# Reading a nanobody interface on a JAB domain-containing protein

Target, a JAB domain-containing protein from Sphingomonas daechungensis: MRYQRAEQPLKLDGPEAAQALFAGCFAESDPARECLWIAHVDSELNCIHLTRHDGIEGEADLPIRAIIADALLQQSSGLLLAHNHPSGDPTPSRMDCLSTRRLAAAASALDCQVLDHLIFAGERSISFRSLGYL

Starting nanobody (VHH): EVQLVESGGGLVQPGGSLRLSCAASDYIFSWAVMGWYRQAPGKGREFVAAINYGGGTEYADSVKGRFTISRDNSKNTVYLQMNSLRAEDTAVYYCAALLNVDDEEYYWGQGTQVTVSS

Backbone model:
């Protein structure tokens, strides 16, 4: 997590910025355990909130209620998601895709858009948006 | 509140050129697939061109080689350069944004009229 010095917020203005943020997050976590990171952005793409959800082992059912509650509280305009596959295979599961779609629909009702979902597996990652799932 | 605002429409002679602009009020649309659609009187809205956040483009067959879509994310703006205009290009042109492909919900601008007439 970055400290804000002299009002210099982190901007998540594209896939490279999102990749760099989440690569940093996973570099400091246990690669054998699944976790989910969520970055919230405002309408200028400043990162305004970053959360971690542990213990999602082998099942990619997103904690949608918690995510939506955070988005409402933070008045988020966008969400970026990332989780890891300890298996080393970054391929999205069917549940990864379904859960992301459900979250996107719920968030959209609150004028909050899911901007991307990244999956990290070892040194590889993939983007839902690049693959056309978003 | 998100808004897409088109400008640059007008009256032009056949063979002429126009450049349409679409300004977005929210920078989250730098992540979107942005596009142009058009609707002639008494017809349905039809696809014209799209550009994804990585710069990949797609065009309707009827406009390939004559129209060019581009985007400038620093200005949060999408452009449609229209060359070699024909009478059949007459329509209201709408800017559209799609952030979630499976959502099937587009964000639309108000439209700008393009009239090609001698």
């Amino acid at each position: 997590m970055r400290y804000q010095r002299a009002e210099q917020p982190l901007k998540l203005d594209g896939p490279e910025a999102a990749q760099a943020l989440f690569a940093g997050c996973f570099a400091e976590s246990d690669p054998a355990r699944e976790c989910l990171w969520i970055a919230h952005v405002d309408s200028e793409l400043n990162c305004i909130h970053l959360t971690r959800h542990d213990g999602i082992e082998g099942e990619a059912d997103l904690p949608i209620r918690a995510i939506i509650a955070d988005a409402l509280l933070q008045q988020s305009s966008g969400l970026l998601l990332a989780h890891n596959h300890p298996s080393g295979d970054p391929t999205p599961s069917r549940m990864d895709c379904l859960s992301t779609r459900r979250l996107a629909a719920a968030a959209s009702a609150l004028d909050c858009q899911v901007l991307d979902h990244l999956i990290f597996a070892g040194e590889r990652s993939i983007s839902f948006r690049s693959l056309g799932y978003l | 509140e998100v808004q897409l605002v088109e400008s640059g429409g007008g009256l032009v002679q056949p063979g002429g050129s126009l450049r349409l602009s679409c300004a977005a009020s929210d920078y989250i649309f730098s992540w979107a697939v942005m596009g142009w659609y058009r609707q002639a009187p008494g017809k349905g809205r039809e696809f014209v061109a799209a550009i994804n956040y990585g710069g990949g483009t797609e065009y309707a067959d009827s406009v390939k080689g004559r129209f060019t879509i581009s985007r400038d994310n620093s200005k949060n703006t999408v452009y449609l350069q229209m060359n070699s205009l024909r009478a059949e290009d007459t329509a209201v042109y709408y800017c559209a944004a799609l952030l979630n492909v499976d959502d099937e919900e587009y964000y639309w601008g108000q439209g700008t009229q393009v009239t090609v007439s001698s």

The target site combines hydrophobic side chains (P15, A18, L45, L80, L115) with polar ones (S43, Q113, R129), and extends to the helix bearing R101 and A104 and to the terminal Y133 and L134. Numbering is sequential along each chain and follows no antibody scheme. All structures and binding outcomes here are computed, not measured.

Each mutant is built on and compared with the best design so far, the incumbent.

## Mutant 1: D26E+W31Y+Y53L

These replacements lengthen an acid and shrink a ring in CDR1, and remove a ring from CDR2. The starting nanobody has no reliable pose, so its contacts are unknown.

The predicted change in binding is a decrease. The mutant cannot be placed reliably either, leaving no structural explanation.

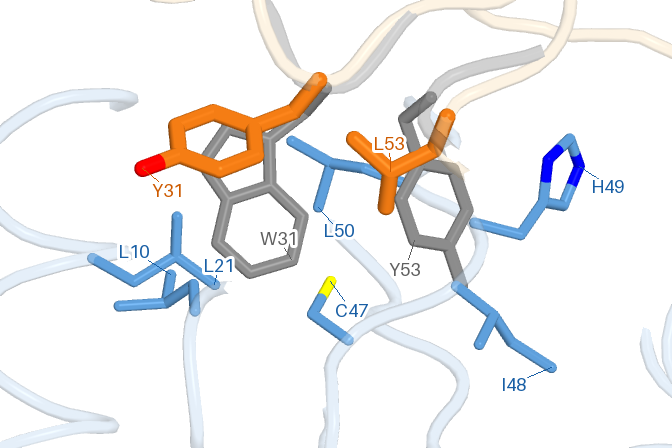
W31Y+Y53L with the old binder laid onto the new pose, showing old side chains in gray, new ones in orange and target residues including L21, I48 and H49 in blue. In every panel, a dashed line is a polar contact in that particular model; the text follows the consensus of the predictions, so the two can differ.

## Mutant 2: Y27T+L99Y+D102Y

CDR1 gives up a tyrosine and CDR3 gains two, at positions with no known partners.

In this binder, the combination is predicted to reduce binding. The pose stays uncertain despite the extra aromatic surface on CDR3.

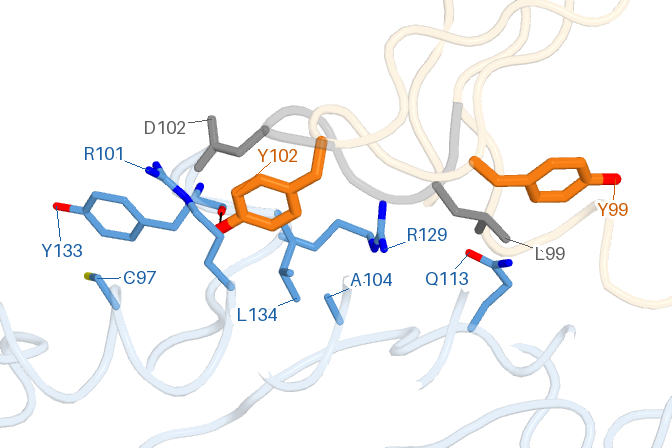
L99Y+D102Y with target residues including R101, Q113 and Y133.

## Mutant 3: W31T+Y53E+L99Q

Each CDR trades an aromatic or aliphatic residue of unknown role for a polar one.

Against the incumbent, this set is expected to underperform. Losing surface that could be buried may hurt, but there is no trustworthy pose to check.

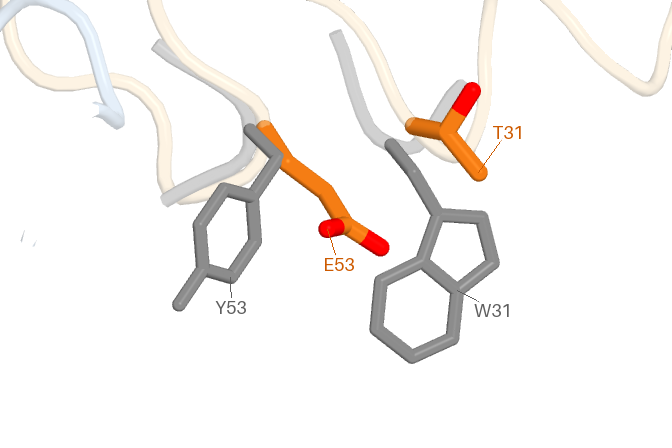
W31T+Y53E with the old binder laid onto the new pose and no target residue close enough to draw.

## Mutant 4: D102A+E105K

Two CDR3 acids, their contacts unknown, become alanine and lysine.

The computed effect on binding is an increase, and this becomes the incumbent. A credible pose emerges, in which A102 grazes target R101 and Y133 while K105 has no lasting partner. A less negative loop may suit the site, though such sparse contacts explain little and neither replacement can be credited alone.

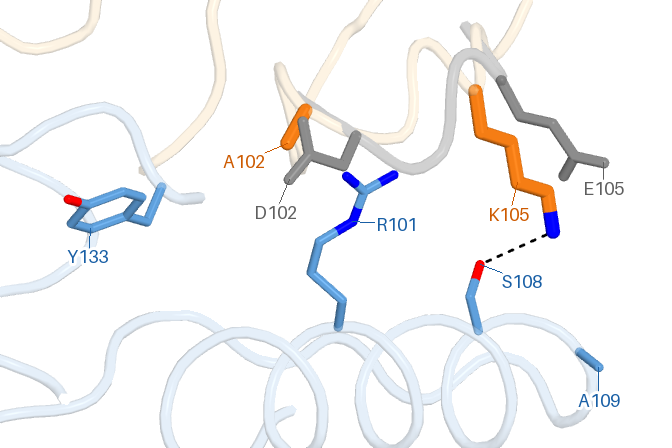
D102A+E105K with target R101, S108, A109 and Y133.

## Mutant 5: N100F+A102V

Both replacements add hydrophobic bulk to CDR3. In the incumbent, N100 brushes target Y133 and L134, and A102 brushes R101 and Y133.

The pair reduces predicted binding, and the pose becomes uncertain. This stretch of loop may have little room beside the target's C-terminus.

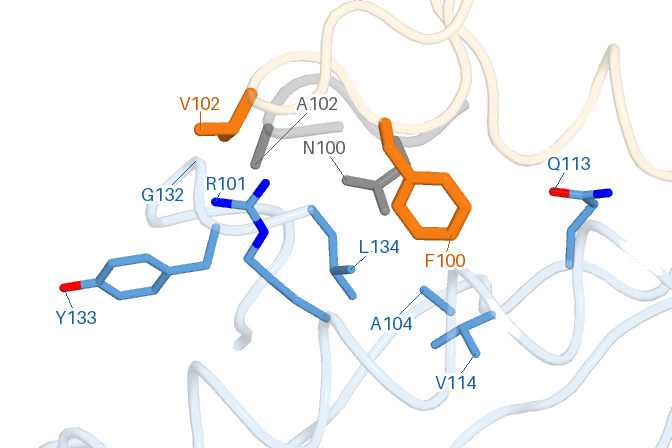
N100F+A102V laid onto the incumbent's pose, with target residues including R101, Y133 and L134.

## Mutant 6: W31N+Y107T

W31 in CDR1 nestles among target D13, G14, P15, A18, L45, L80, L115 and D116. Y107 in CDR3 only skims target Q113.

In the prediction, this mutant falls far behind the incumbent and has no dependable pose. Asparagine probably cannot fill the largely hydrophobic pocket that holds the indole, although Y107T may contribute.

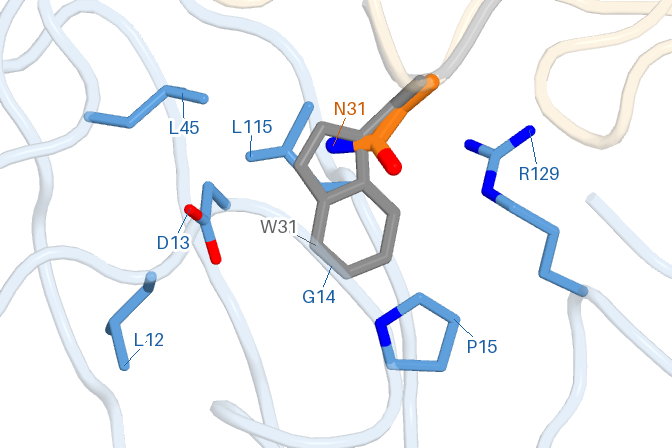
W31N laid onto the incumbent's pose, with target residues including P15, L45 and L115.

## Mutant 7: I28R+W31E+K105Y

I28 in CDR1 rests against target L45, S77, Q113 and L115, beside the pocket occupied by W31. K105 in CDR3 makes no persistent contact.

The modelled change in binding is a large decrease, with no clear placement on the target. A likely cause is the cost of stripping water from two charged side chains where CDR1 meets leucines.

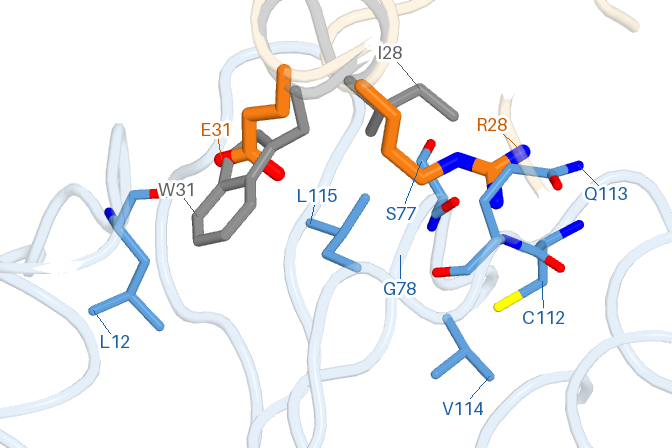
I28R+W31E laid onto the incumbent's pose, with target residues including S77, Q113 and L115.

## Mutant 8: V101L+Y107S

Both CDR3 residues make only glancing contact, V101 with target L134 and Y107 with target Q113.

Here the replacements are predicted to weaken binding, and the pose is no longer dependable. Those light contacts do not readily explain this, though both mutants that shrink Y107 lose ground.

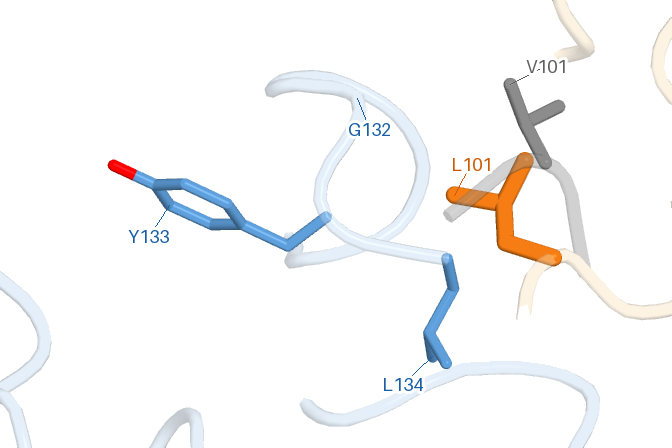
V101L with target G132, Y133 and L134.

## Mutant 9: M34L+G54D

Neither M34 in CDR1 nor G54 in CDR2 consistently touches the target.

This pair outperforms the incumbent in the prediction and is carried forward. L34 and D54 also lack steady partners, so their contacts do not explain the gain. Position 34 usually faces the nanobody core, making an indirect effect on loop shape possible.

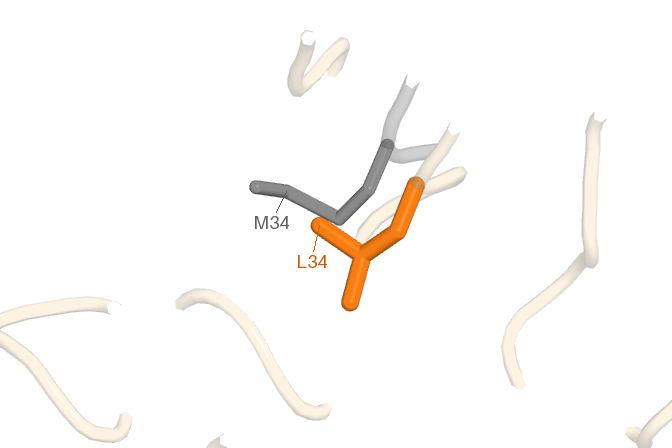
M34L, with no target residue near enough to draw.

## Mutant 10: S30H+Y53L

S30 in CDR1 lightly touches target D13 and L45. Y53 in CDR2 lies against target P15 and R129 and hydrogen-bonds to S130.

The expected result is a large drop in binding, and no reliable pose remains. Leucine lacks tyrosine's flat ring and hydroxyl, while histidine may crowd the rim of the W31 pocket. Either could be responsible.

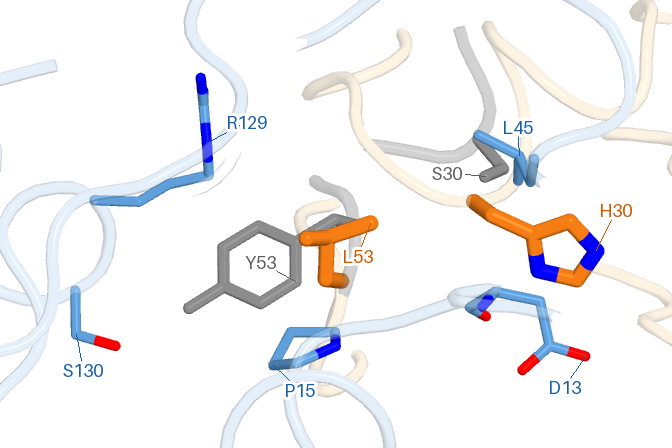
S30H+Y53L with target D13, P15, L45, R129 and S130.

## Mutant 11: W31Y+K105E

W31 fills its pocket, hydrogen-bonds to the backbone of target L12 and uses its own backbone to bond to R129. K105 now just reaches target S108.

In this binder, the pair sharply reduces predicted binding. Y31 keeps both hydrogen bonds and packs against target L45, L80, L115 and R129, but loses D13, G14, P15, A18 and D116. Elsewhere, binder Y53 gains a hydrogen bond to S127, and binder L99 leaves L115.

The smaller ring probably underfills the pocket, suggesting that hydrogen bonds alone are insufficient. However, K105E restores an acid removed in mutant 4 and may share the blame.

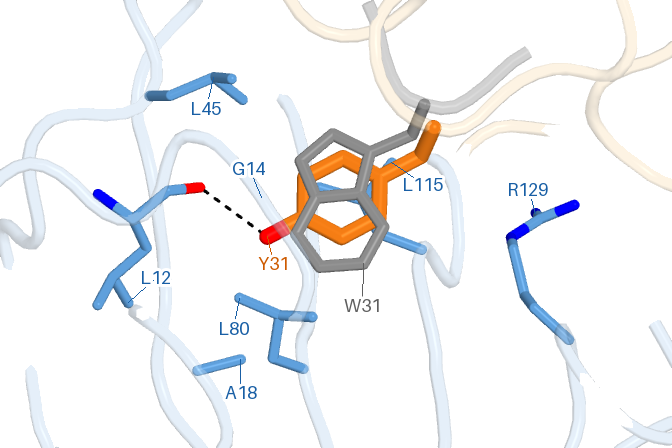
W31Y with target L12, G14, A18, L45, L80, L115 and R129.

## Mutant 12: I28Y+V101M+A102E

I28 sits against target L45, S77, Q113 and L115. In CDR3, V101 grazes target G132 and L134, and A102 leans on R101.

The set is computed to underperform the incumbent badly, and its pose is unresolved. All three side chains grow, so crowding is plausible, whatever attraction glutamate might have for target R101.

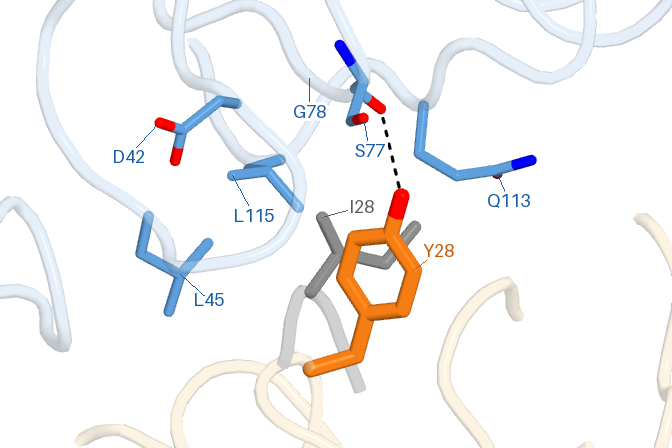
I28Y with target D42, L45, S77, G78, Q113 and L115.

## Mutant 13: V33T+D103T+Y106K

V33 in CDR1 and Y106 in CDR3 have no regular target partners, while D103 in CDR3 skims target S108.

The predicted change in binding is an increase, making this the incumbent. T103 packs against target A104, and T33 and K106 have no steady contacts. Binder N100 gains a hydrogen bond to the V114 backbone, while Y53 loses its bond to target S130.

Threonine's methyl group may suit an alanine-bearing helix better than a carboxylate does, but the three replacements are not tested separately.

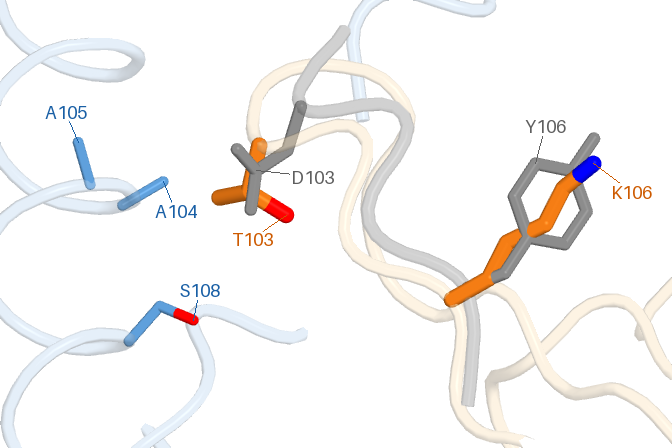
D103T+Y106K with target A104, A105 and S108.

## Mutant 14: V101P+A102D

In CDR3, V101 now packs against target Y133 and L134, and A102 lightly touches R101 and Y133.

Together, these replacements lower modelled binding. D102 packs against target R101 and forms a salt bridge with it, but P101 retains only L134. The hydrogen bonds from the W31 backbone to target R129 and from N100 to target V114 disappear. Proline may distort the loop, or the acid may cost more in desolvation than its salt bridge repays.

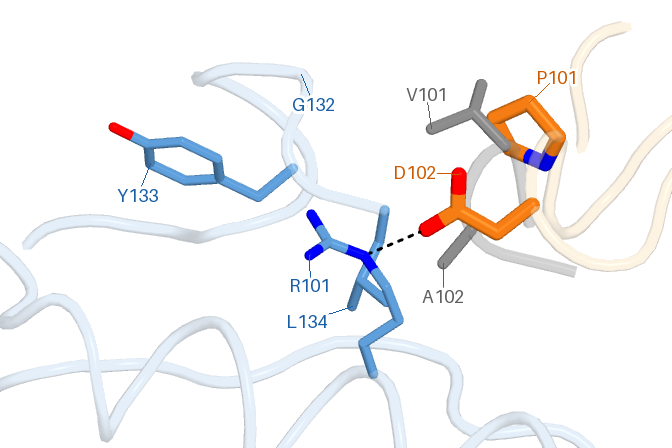
V101P+A102D with target R101, G132, Y133 and L134.

## Mutant 15: A32G+G56S+A102G

A32 in CDR1 and G56 in CDR2 lack stable target contacts, and A102 in CDR3 brushes target R101 and Y133.

Against the incumbent, this set is predicted to fare far worse, with no convincing pose. So little direct contact is at stake that a backbone effect seems likelier: new glycines may loosen two loops, and serine may strain the CDR2 turn.

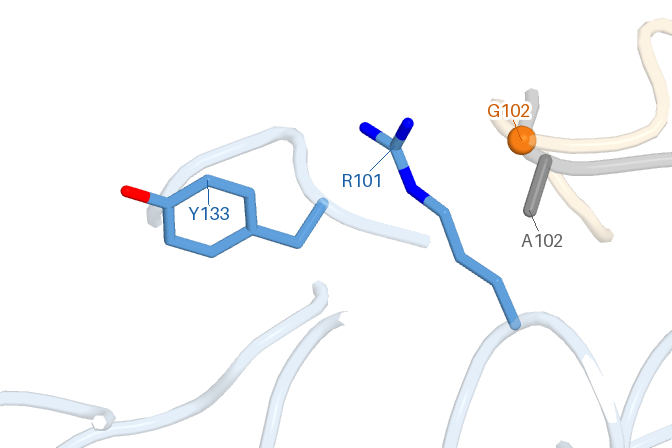
A102G with target R101 and Y133.

## What this target wants

The best design is mutant 13, predicted to bind far better than the start, though its modelled interface is only moderately certain. It accumulates D102A+E105K, M34L+G54D and V33T+D103T+Y106K.

Final sequence: EVQLVESGGGLVQPGGSLRLSCAASDYIFSWATLGWYRQAPGKGREFVAAINYDGGTEYADSVKGRFTISRDNSKNTVYLQMNSLRAEDTAVYYCAALLNVATEKKYWGQGTQVTVSS

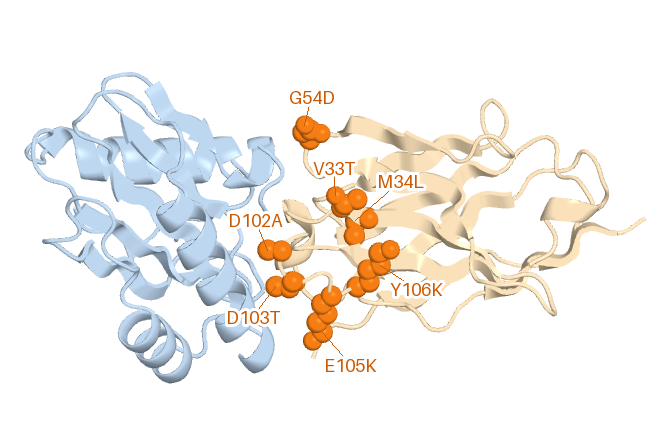
The final complex, with the target in pale blue, the binder in pale orange and side chains that differ from the start as orange spheres.

The predictions favor a hydrophobic CDR1 anchor: tryptophan at 31 filling the pocket around target P15, A18, L45, L80 and L115, with a compact isoleucine at 28 alongside. Binder D26 and Y27 cover target S43 to L45, and an aromatic Y53 lies against P15 and R129.

In CDR3, they favor modest, uncharged side chains: L99 on target Q113 and L115, N100 bonded to the V114 backbone, V101 on Y133 and L134, alanine at 102, and T103 on A104. Binder Y107 adds a hydrogen bond to Q113, and the loop is less acidic than at the start.

Since every mutant combines replacements, these preferences are inferences. On that basis, the predictions argue against shrinking W31, Y53 or Y107, putting charge at 28 or 31, adding bulk at 28 or 100 to 102, and introducing proline or glycine at the CDR3 tip.